The target was a bacterial methylated-DNA--protein-cysteine methyltransferase.

Target sequence: MRFYSYIASPLGRILLTSDGESLTGLYLEGQKYEPEPGAGWTRNDTLPLFTTTAAQLAEYFAGTRSSFELPLAPAGTPFQQRVWRRLLEIPYGARISYGDIAHEMGKPQAARAVGAAVGRNPLSIIVPCHRVVGSDGALTGYAGGLERKVALLELEDRHAPAGARRAQRASAARTGAPQPGPRRAAARRAGPR

Starting minibinder: MFERLRRLFLAALMGDEEALREFRREYKRVRDKPLFFRAWAEGVKEMIREREREARRRGIAPR

Structure prediction before any mutation:
């Protein structure tokens, strides 16, 4: 429950946390809700799970990995956990909206509560909250800051095949879900400044 | 540029706090962000190899 390690990354220092069997946290330096390791936490830079996580992150940033295969145990309320499980299903290079998630959960009026749960994601990058956007494609929030959200989305756009947006459309049609947001998000790629 | 960034990033991964700050400064300056991501990936691979060598030397199972 109380293992941690720091690794440097292009997006700042990453804090990894684990209960010894599963990854419980991945936080970007200075992001909202980043914990401070305290008494009872054990630094372990050689924990095999942290080494495996770092290796998969390296592949992701190099553009050769599109999904993570890691044991995850994020702590949260049942509502938060439902939201985070849905985030894991968003394909690489795709986007969906907060409203889409609320609708799929049977709570179409809960987009604001979904947004709050998305912001509380304890596993940045791995649980891909950066892939959630406003219904018009707006990049309205990210616990790690909008600059980092843009960087992650641009990385994924660069390495996703051109047909990934078409495949995202077909996938949404299969589920009957209303409008996926990835086309509008791509059109709104004006950059952070 | 790649080799300089890779060395800088490896130093940051091995605990050099000044190297980490310098890497962050270079990220903001360098327009070729894929270069940064590749440099980081190579540094991580090297760090992992070093940690595996150290674990094997001490008899710690890496699985």
């Amino acid at each position: 429950m109380r293992f941690y390690s720091y690794i440097a990354s292009p997006l700042g220092r990453i804090l990894l946390t684990s209960d010894g069997e599963s990854l419980t946290g991945l936080y970007l330096e200075g992001q909202k809700y980043e914990p401070e390791p305290g008494a009872g936490w054990t630094r372990n830079d050689t924990l095999p799970l942290f080494t495996t996580t770092a290796a998969q992150l390296a592949e992701y940033f190099a553009g050769t990995r599109s999904s993570f295969e890691l044991p995850l145990a994020p702590a949260g309320t049942p509502f938060q956990q439902r939201v985070w499980r849905r985030l894991l299903e968003i394909p690489y290079g795709a986007r969906i909206s907060y409203g889409d998630i609320a609708h799929e959960m049977g709570k179409p009026q809960a987009a604001r509560a979904v947004g709050a749960a998305v912001g509380r994601n304890p596993l940045s990058i791995i649980v891909p909250c950066h892939r959630v956007v406003g219904s018009d494609g707006a990049l309205t929030g990210y616990a790690g800051g909008l600059e980092r959200k843009v960087a992650l989305l641009e990385l994924e756009d660069r390495h996703a095949p051109a047909g990934a947006r078409r495949a995202q459309r077909a996938s949404a049609a299969r589920t009957g879900a209303p409008q996926p947001g990835p086309r509008r998000a791509a059109a709104r790629r004006a950059g952070p400044r | 540029m790649f080799e300089r960034l890779r060395r800088l990033f490896l130093a940051a991964l091995m605990g050099d706090e000044e190297a980490l700050r310098e890497f962050r400064r270079e990220y903001k300056r360098v327009r070729d962000k894929p270069l940064f991501f590749r440099a980081w990936a190579e540094g991580v691979k090297e760090m992992i190899r070093e940690r595996e060598r150290e674990a094997r030397r001490r008899g710690i199972a890496p699985r």

All structures and outcomes were computed rather than measured, with each edit judged by comparing predicted interfaces.

The first mutant carried W40F in binder helix 3. W40 lay against target A8, S9, P10, L57, A58 and F61 and made a hydrogen bond to the backbone of A8. Predicted affinity decreased, so the starting design remained the incumbent, the best design so far. The mutant could not be placed reliably on the target. Phenylalanine is smaller than tryptophan and has no ring NH, so it probably gave up both packing and the hydrogen bond.

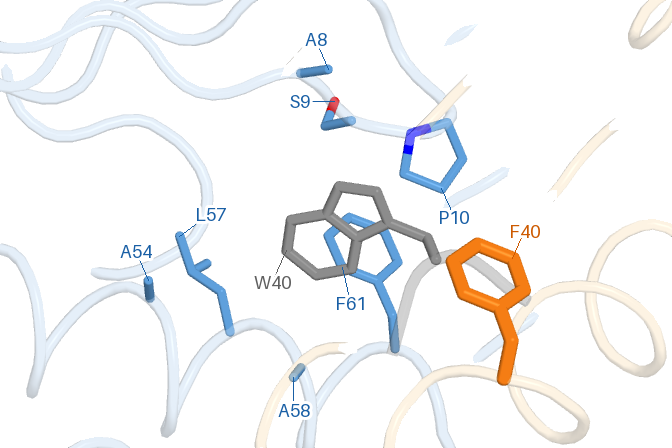
W40F laid onto the incumbent's pose near target A8, P10 and F61, with the old side chain gray, the new one orange and target residues blue. The close-ups each come from a single predicted structure, whose polar contacts are dashed; a bond that most other predictions lack is treated as absent in the text.

Further along helix 3, R51E replaced an arginine that touched target D45 and hydrogen-bonded to its backbone. This lowered predicted affinity, and no dependable binding mode emerged. Glutamate cannot donate that bond, and its negative charge may have been repelled by the aspartate.

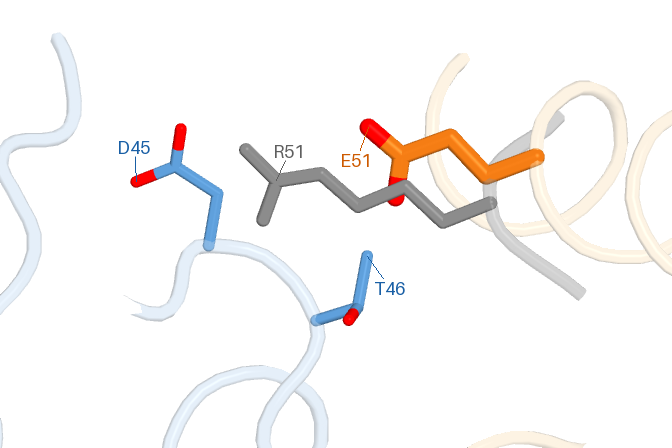
R51E beside target D45 and T46.

V44Y changed a helix 3 valine that rested on target A54 and A58. Predicted affinity fell, and the binder's position became uncertain. Alanines one turn apart allow a neighboring helix to approach closely, so a space suited to valine probably had no room for a tyrosine ring.

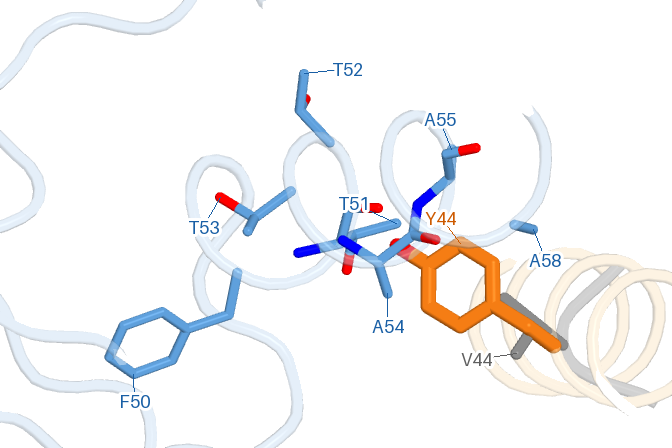
V44Y laid onto the incumbent's pose, with target T51, A54, A55 and A58.

In binder helix 1, F9L replaced a phenylalanine that had no consistent contact with the target. Predicted affinity was essentially unchanged, and the edit was not kept. Leucine found no lasting partner either, which suggests that either hydrophobic side chain could serve in this design.

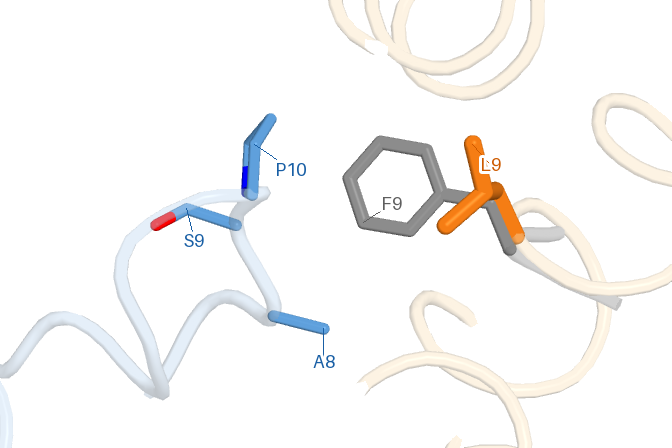
F9L with target A8, S9 and P10.

M47V altered a helix 3 methionine that also lacked a regular partner on the target. The result was a decrease in predicted affinity, with no well-defined complex. The contacts did not explain this. Valine branches at its beta carbon and favors helices less than methionine does, so an effect on the binder's own fold was one possibility.

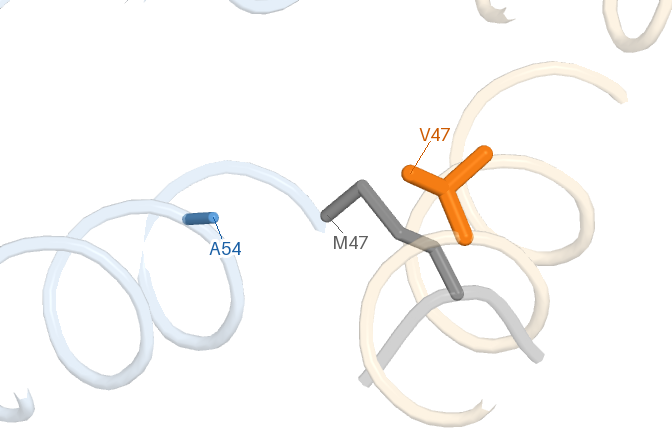
M47V with target A54.

In binder helix 2, Y27A removed a ring that only grazed target P10, L11 and A151. Predicted affinity increased greatly, and this mutant became the incumbent. The alanine made no persistent target contact, while binder F37 now touched target L11. The tyrosine may have taken up room without contributing much, so that its removal let neighboring side chains settle better.

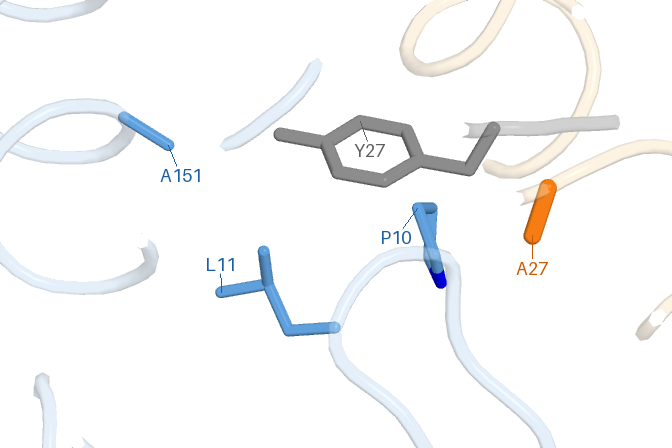
Y27A near target P10, L11 and A151.

W40F was then tried on the Y27A background, where W40 still hydrogen-bonded to the backbone of target A8 and contacted A8, S9, P10, L57 and F61. Predicted affinity dropped steeply, leaving no trustworthy bound arrangement. A loss on both backgrounds supported the view that the site favored tryptophan, although this edit could not separate the value of its broad ring from that of its hydrogen bond.

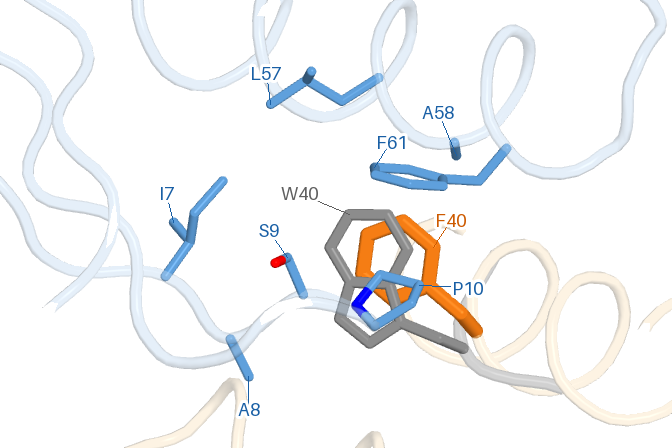
W40F among target A8, S9, P10, L57 and F61.

F37W enlarged a helix 3 ring that sat against target P10, L11, F61 and L155. A large decrease in predicted affinity followed, and the mutant had no clear placement. Although this target patch was hydrophobic, the fused rings of tryptophan were probably too wide for it.

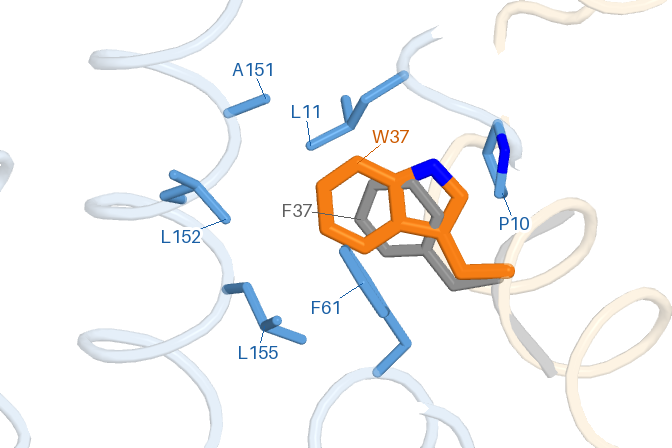
F37W laid onto the incumbent's pose, with target P10, L11, F61 and L155.

F23Y added a hydroxyl to a helix 2 phenylalanine that lay along target A8, S9 and P10. Predicted affinity fell sharply, and the modelled complex was too uncertain to show new contacts. The hydroxyl may have crowded the target loop or been buried without a hydrogen-bonding partner.

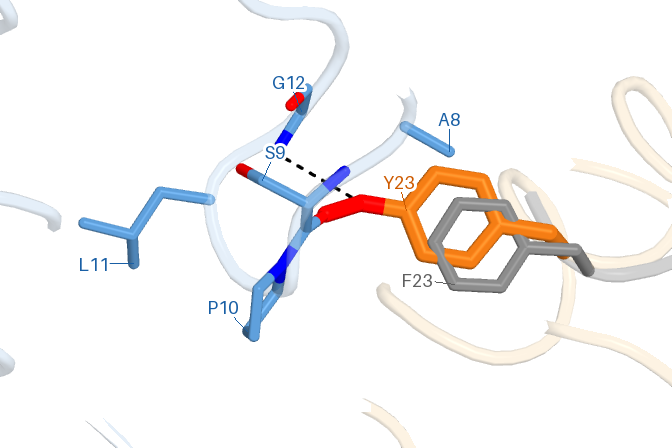
F23Y beside the target stretch from A8 to G12.

Back in helix 1, L13F put an aromatic ring in place of a leucine that touched target A8. The mutant lost much of its predicted affinity and adopted no convincing pose. A larger, rigid ring probably could not fit where leucine met the target strand.

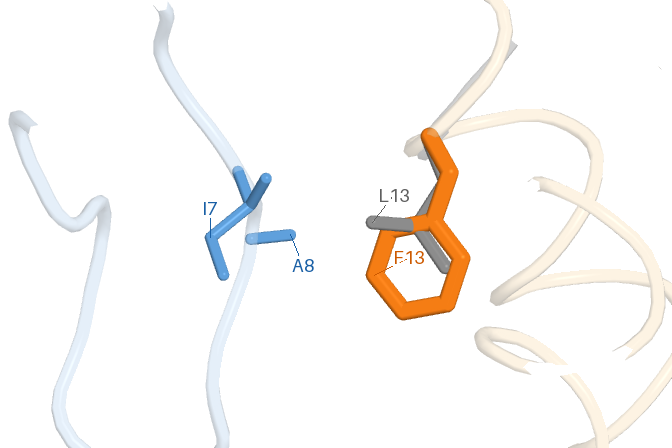
L13F next to target I7 and A8.

F37Y added a hydroxyl to the helix 3 ring that contacted target P10, L11, F61 and L155. Predicted affinity rose substantially, making Y27A+F37Y the incumbent. Y37 kept the contacts with P10, F61 and L155, lost the one with L11 and showed no hydrogen bond to the target, so the contacts alone did not account for the gain. Unlike tryptophan, tyrosine preserved the width of the original ring, and its polar tip may have suited a partly exposed edge of the patch.

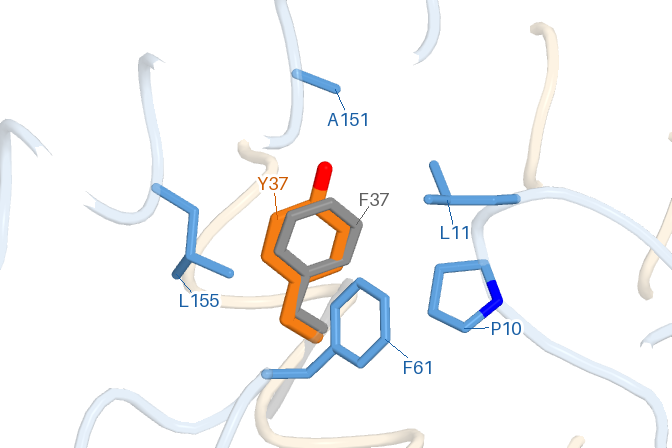
F37Y among target P10, L11, F61 and L155.

L13I exchanged the helix 1 leucine on target A8 for its isomer. Predicted affinity decreased markedly. Isoleucine only brushed target I7 and A8, probably because branching nearer the backbone put its bulk in the wrong place. Together with L13F, this suggested that the position depended on leucine's shape as well as its hydrophobicity.

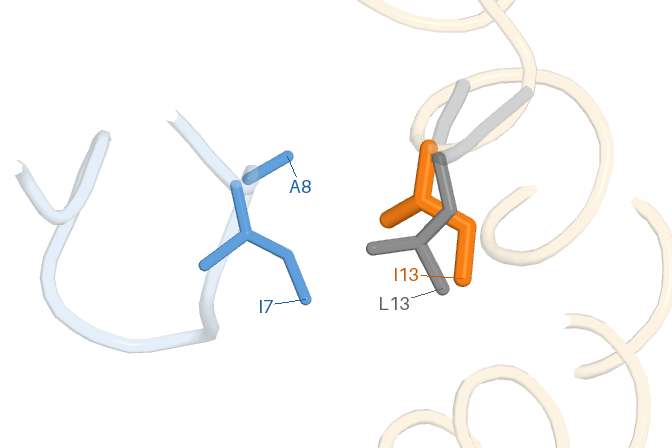
L13I next to target I7 and A8.

R51F replaced the helix 3 arginine, whose contact in this incumbent was the hydrogen bond to the backbone of target D45. Predicted affinity held about level, and arginine was retained. The phenylalanine leaned on target T46 and T51, so new packing may have offset the lost bond. In that light, the earlier loss with glutamate seemed to reflect an unsuitable charge more than a strict need for arginine.

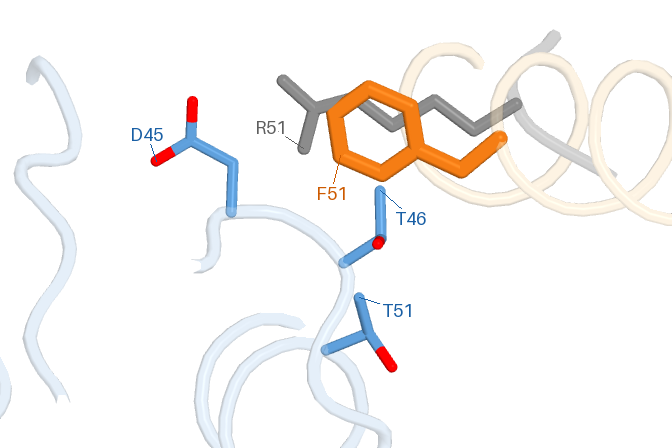
R51F with target D45, T46 and T51.

In helix 2, R24K changed an arginine that formed a salt bridge with target E29. There was no appreciable shift in predicted affinity, and the incumbent stayed. Lysine made the same salt bridge, suggesting that positive charge mattered more here than the group that carried it.

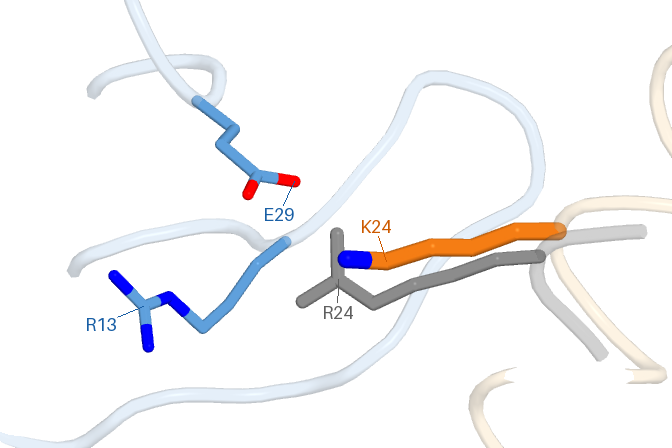
R24K near target R13 and E29.

I48K introduced a charge in helix 3, where isoleucine contacted target T51 and A55. The edit brought a steep decrease in predicted affinity, and the binder could not be positioned with confidence. Those target residues offered methyl groups for packing but no negative charge to compensate for partly burying a lysine.

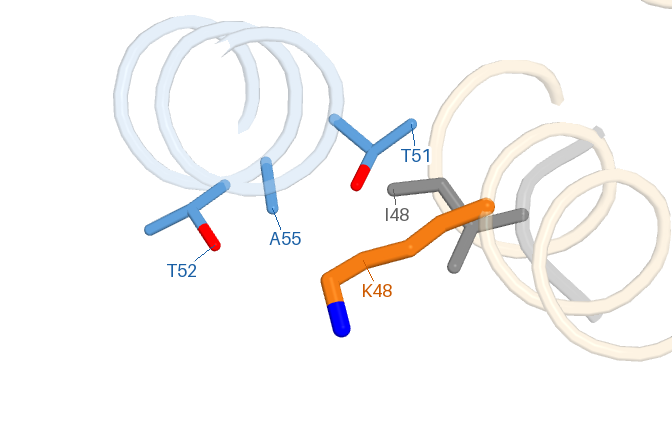
I48K facing target T51, T52 and A55.

I48Y placed an aromatic side chain at the same position, again replacing the isoleucine on target T51 and A55. Here too predicted affinity fell far, with no reliable bound structure. As at binder position 44, tyrosine was probably too bulky for the close approach between the helices.

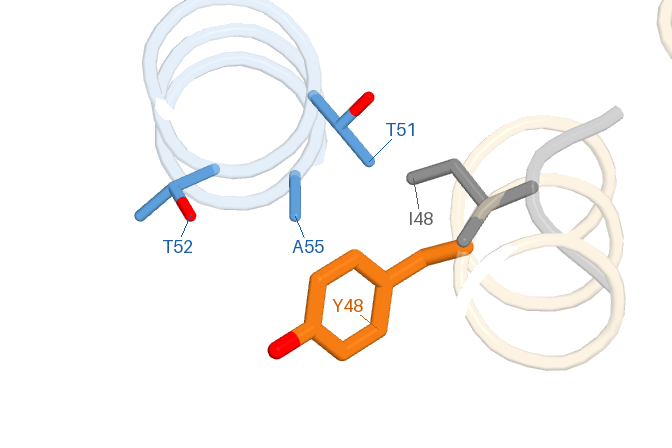
I48Y facing target T51, T52 and A55.

F23L trimmed the helix 2 phenylalanine, which in this incumbent touched target A8 and S9. Predicted affinity increased, and the edit was carried forward. L23 had no sustained target contact of its own, but binder F9 now packed against target P10. The smaller side chain may have let nearby residues close around the target loop, a reading that also fitted the loss with the larger tyrosine.

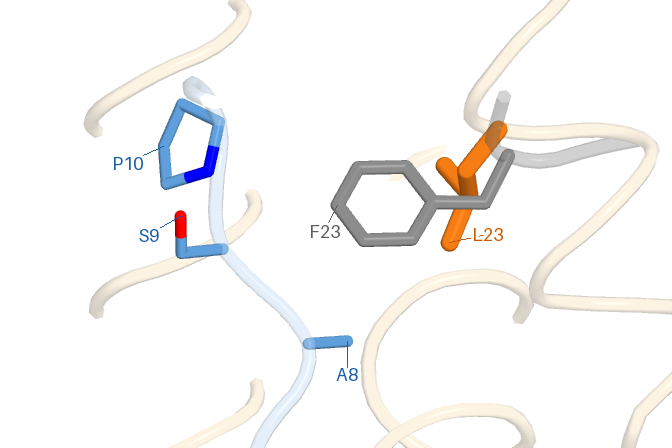
F23L beside target A8, S9 and P10.

The best design overall was F23L+Y27A+F37Y, which had a confidently modelled interface and far higher predicted affinity than the start.

Final sequence: MFERLRRLFLAALMGDEEALRELRREAKRVRDKPLFYRAWAEGVKEMIREREREARRRGIAPR

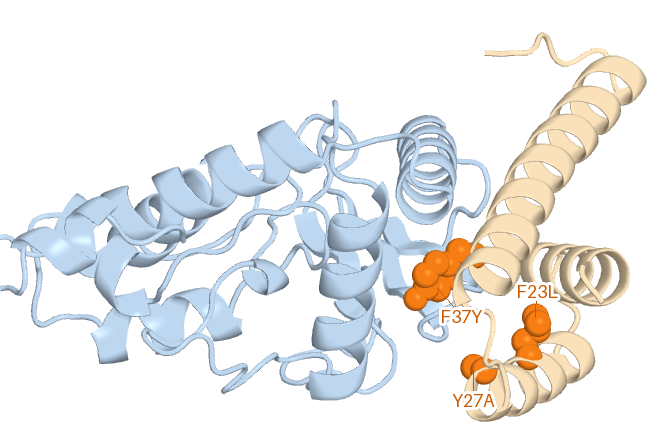
The whole final complex, with the target pale blue, the binder pale orange and the side chains of F23L+Y27A+F37Y as orange spheres.

For this target, the predictions favored an interface carried mainly by binder helix 3. Tryptophan at position 40 spanned target A8 to P10 and the helix bearing L57, A58 and F61, while hydrogen-bonding to the A8 backbone. Tyrosine was the preferred ring at binder position 37, against target P10, F61 and L155. Compact hydrophobic side chains, V44 and I48, suited the small target residues T51, A54, A55 and A58.

Around that core, the predictions favored leucine at binder position 13 against target A8, and smaller, nonaromatic side chains in helix 2, namely leucine at 23 and alanine at 27. Methionine was preferred to valine at 47 despite having no regular target contact. The edges were more tolerant: arginine or lysine at binder position 24 paired with target E29, and position 51 accepted either arginine or phenylalanine. The binder changes to avoid, by these predictions, were phenylalanine at 40, tryptophan at 37, tyrosine at 23, 44 or 48, phenylalanine or isoleucine at 13, lysine at 48, and glutamate at 51 beside target D45.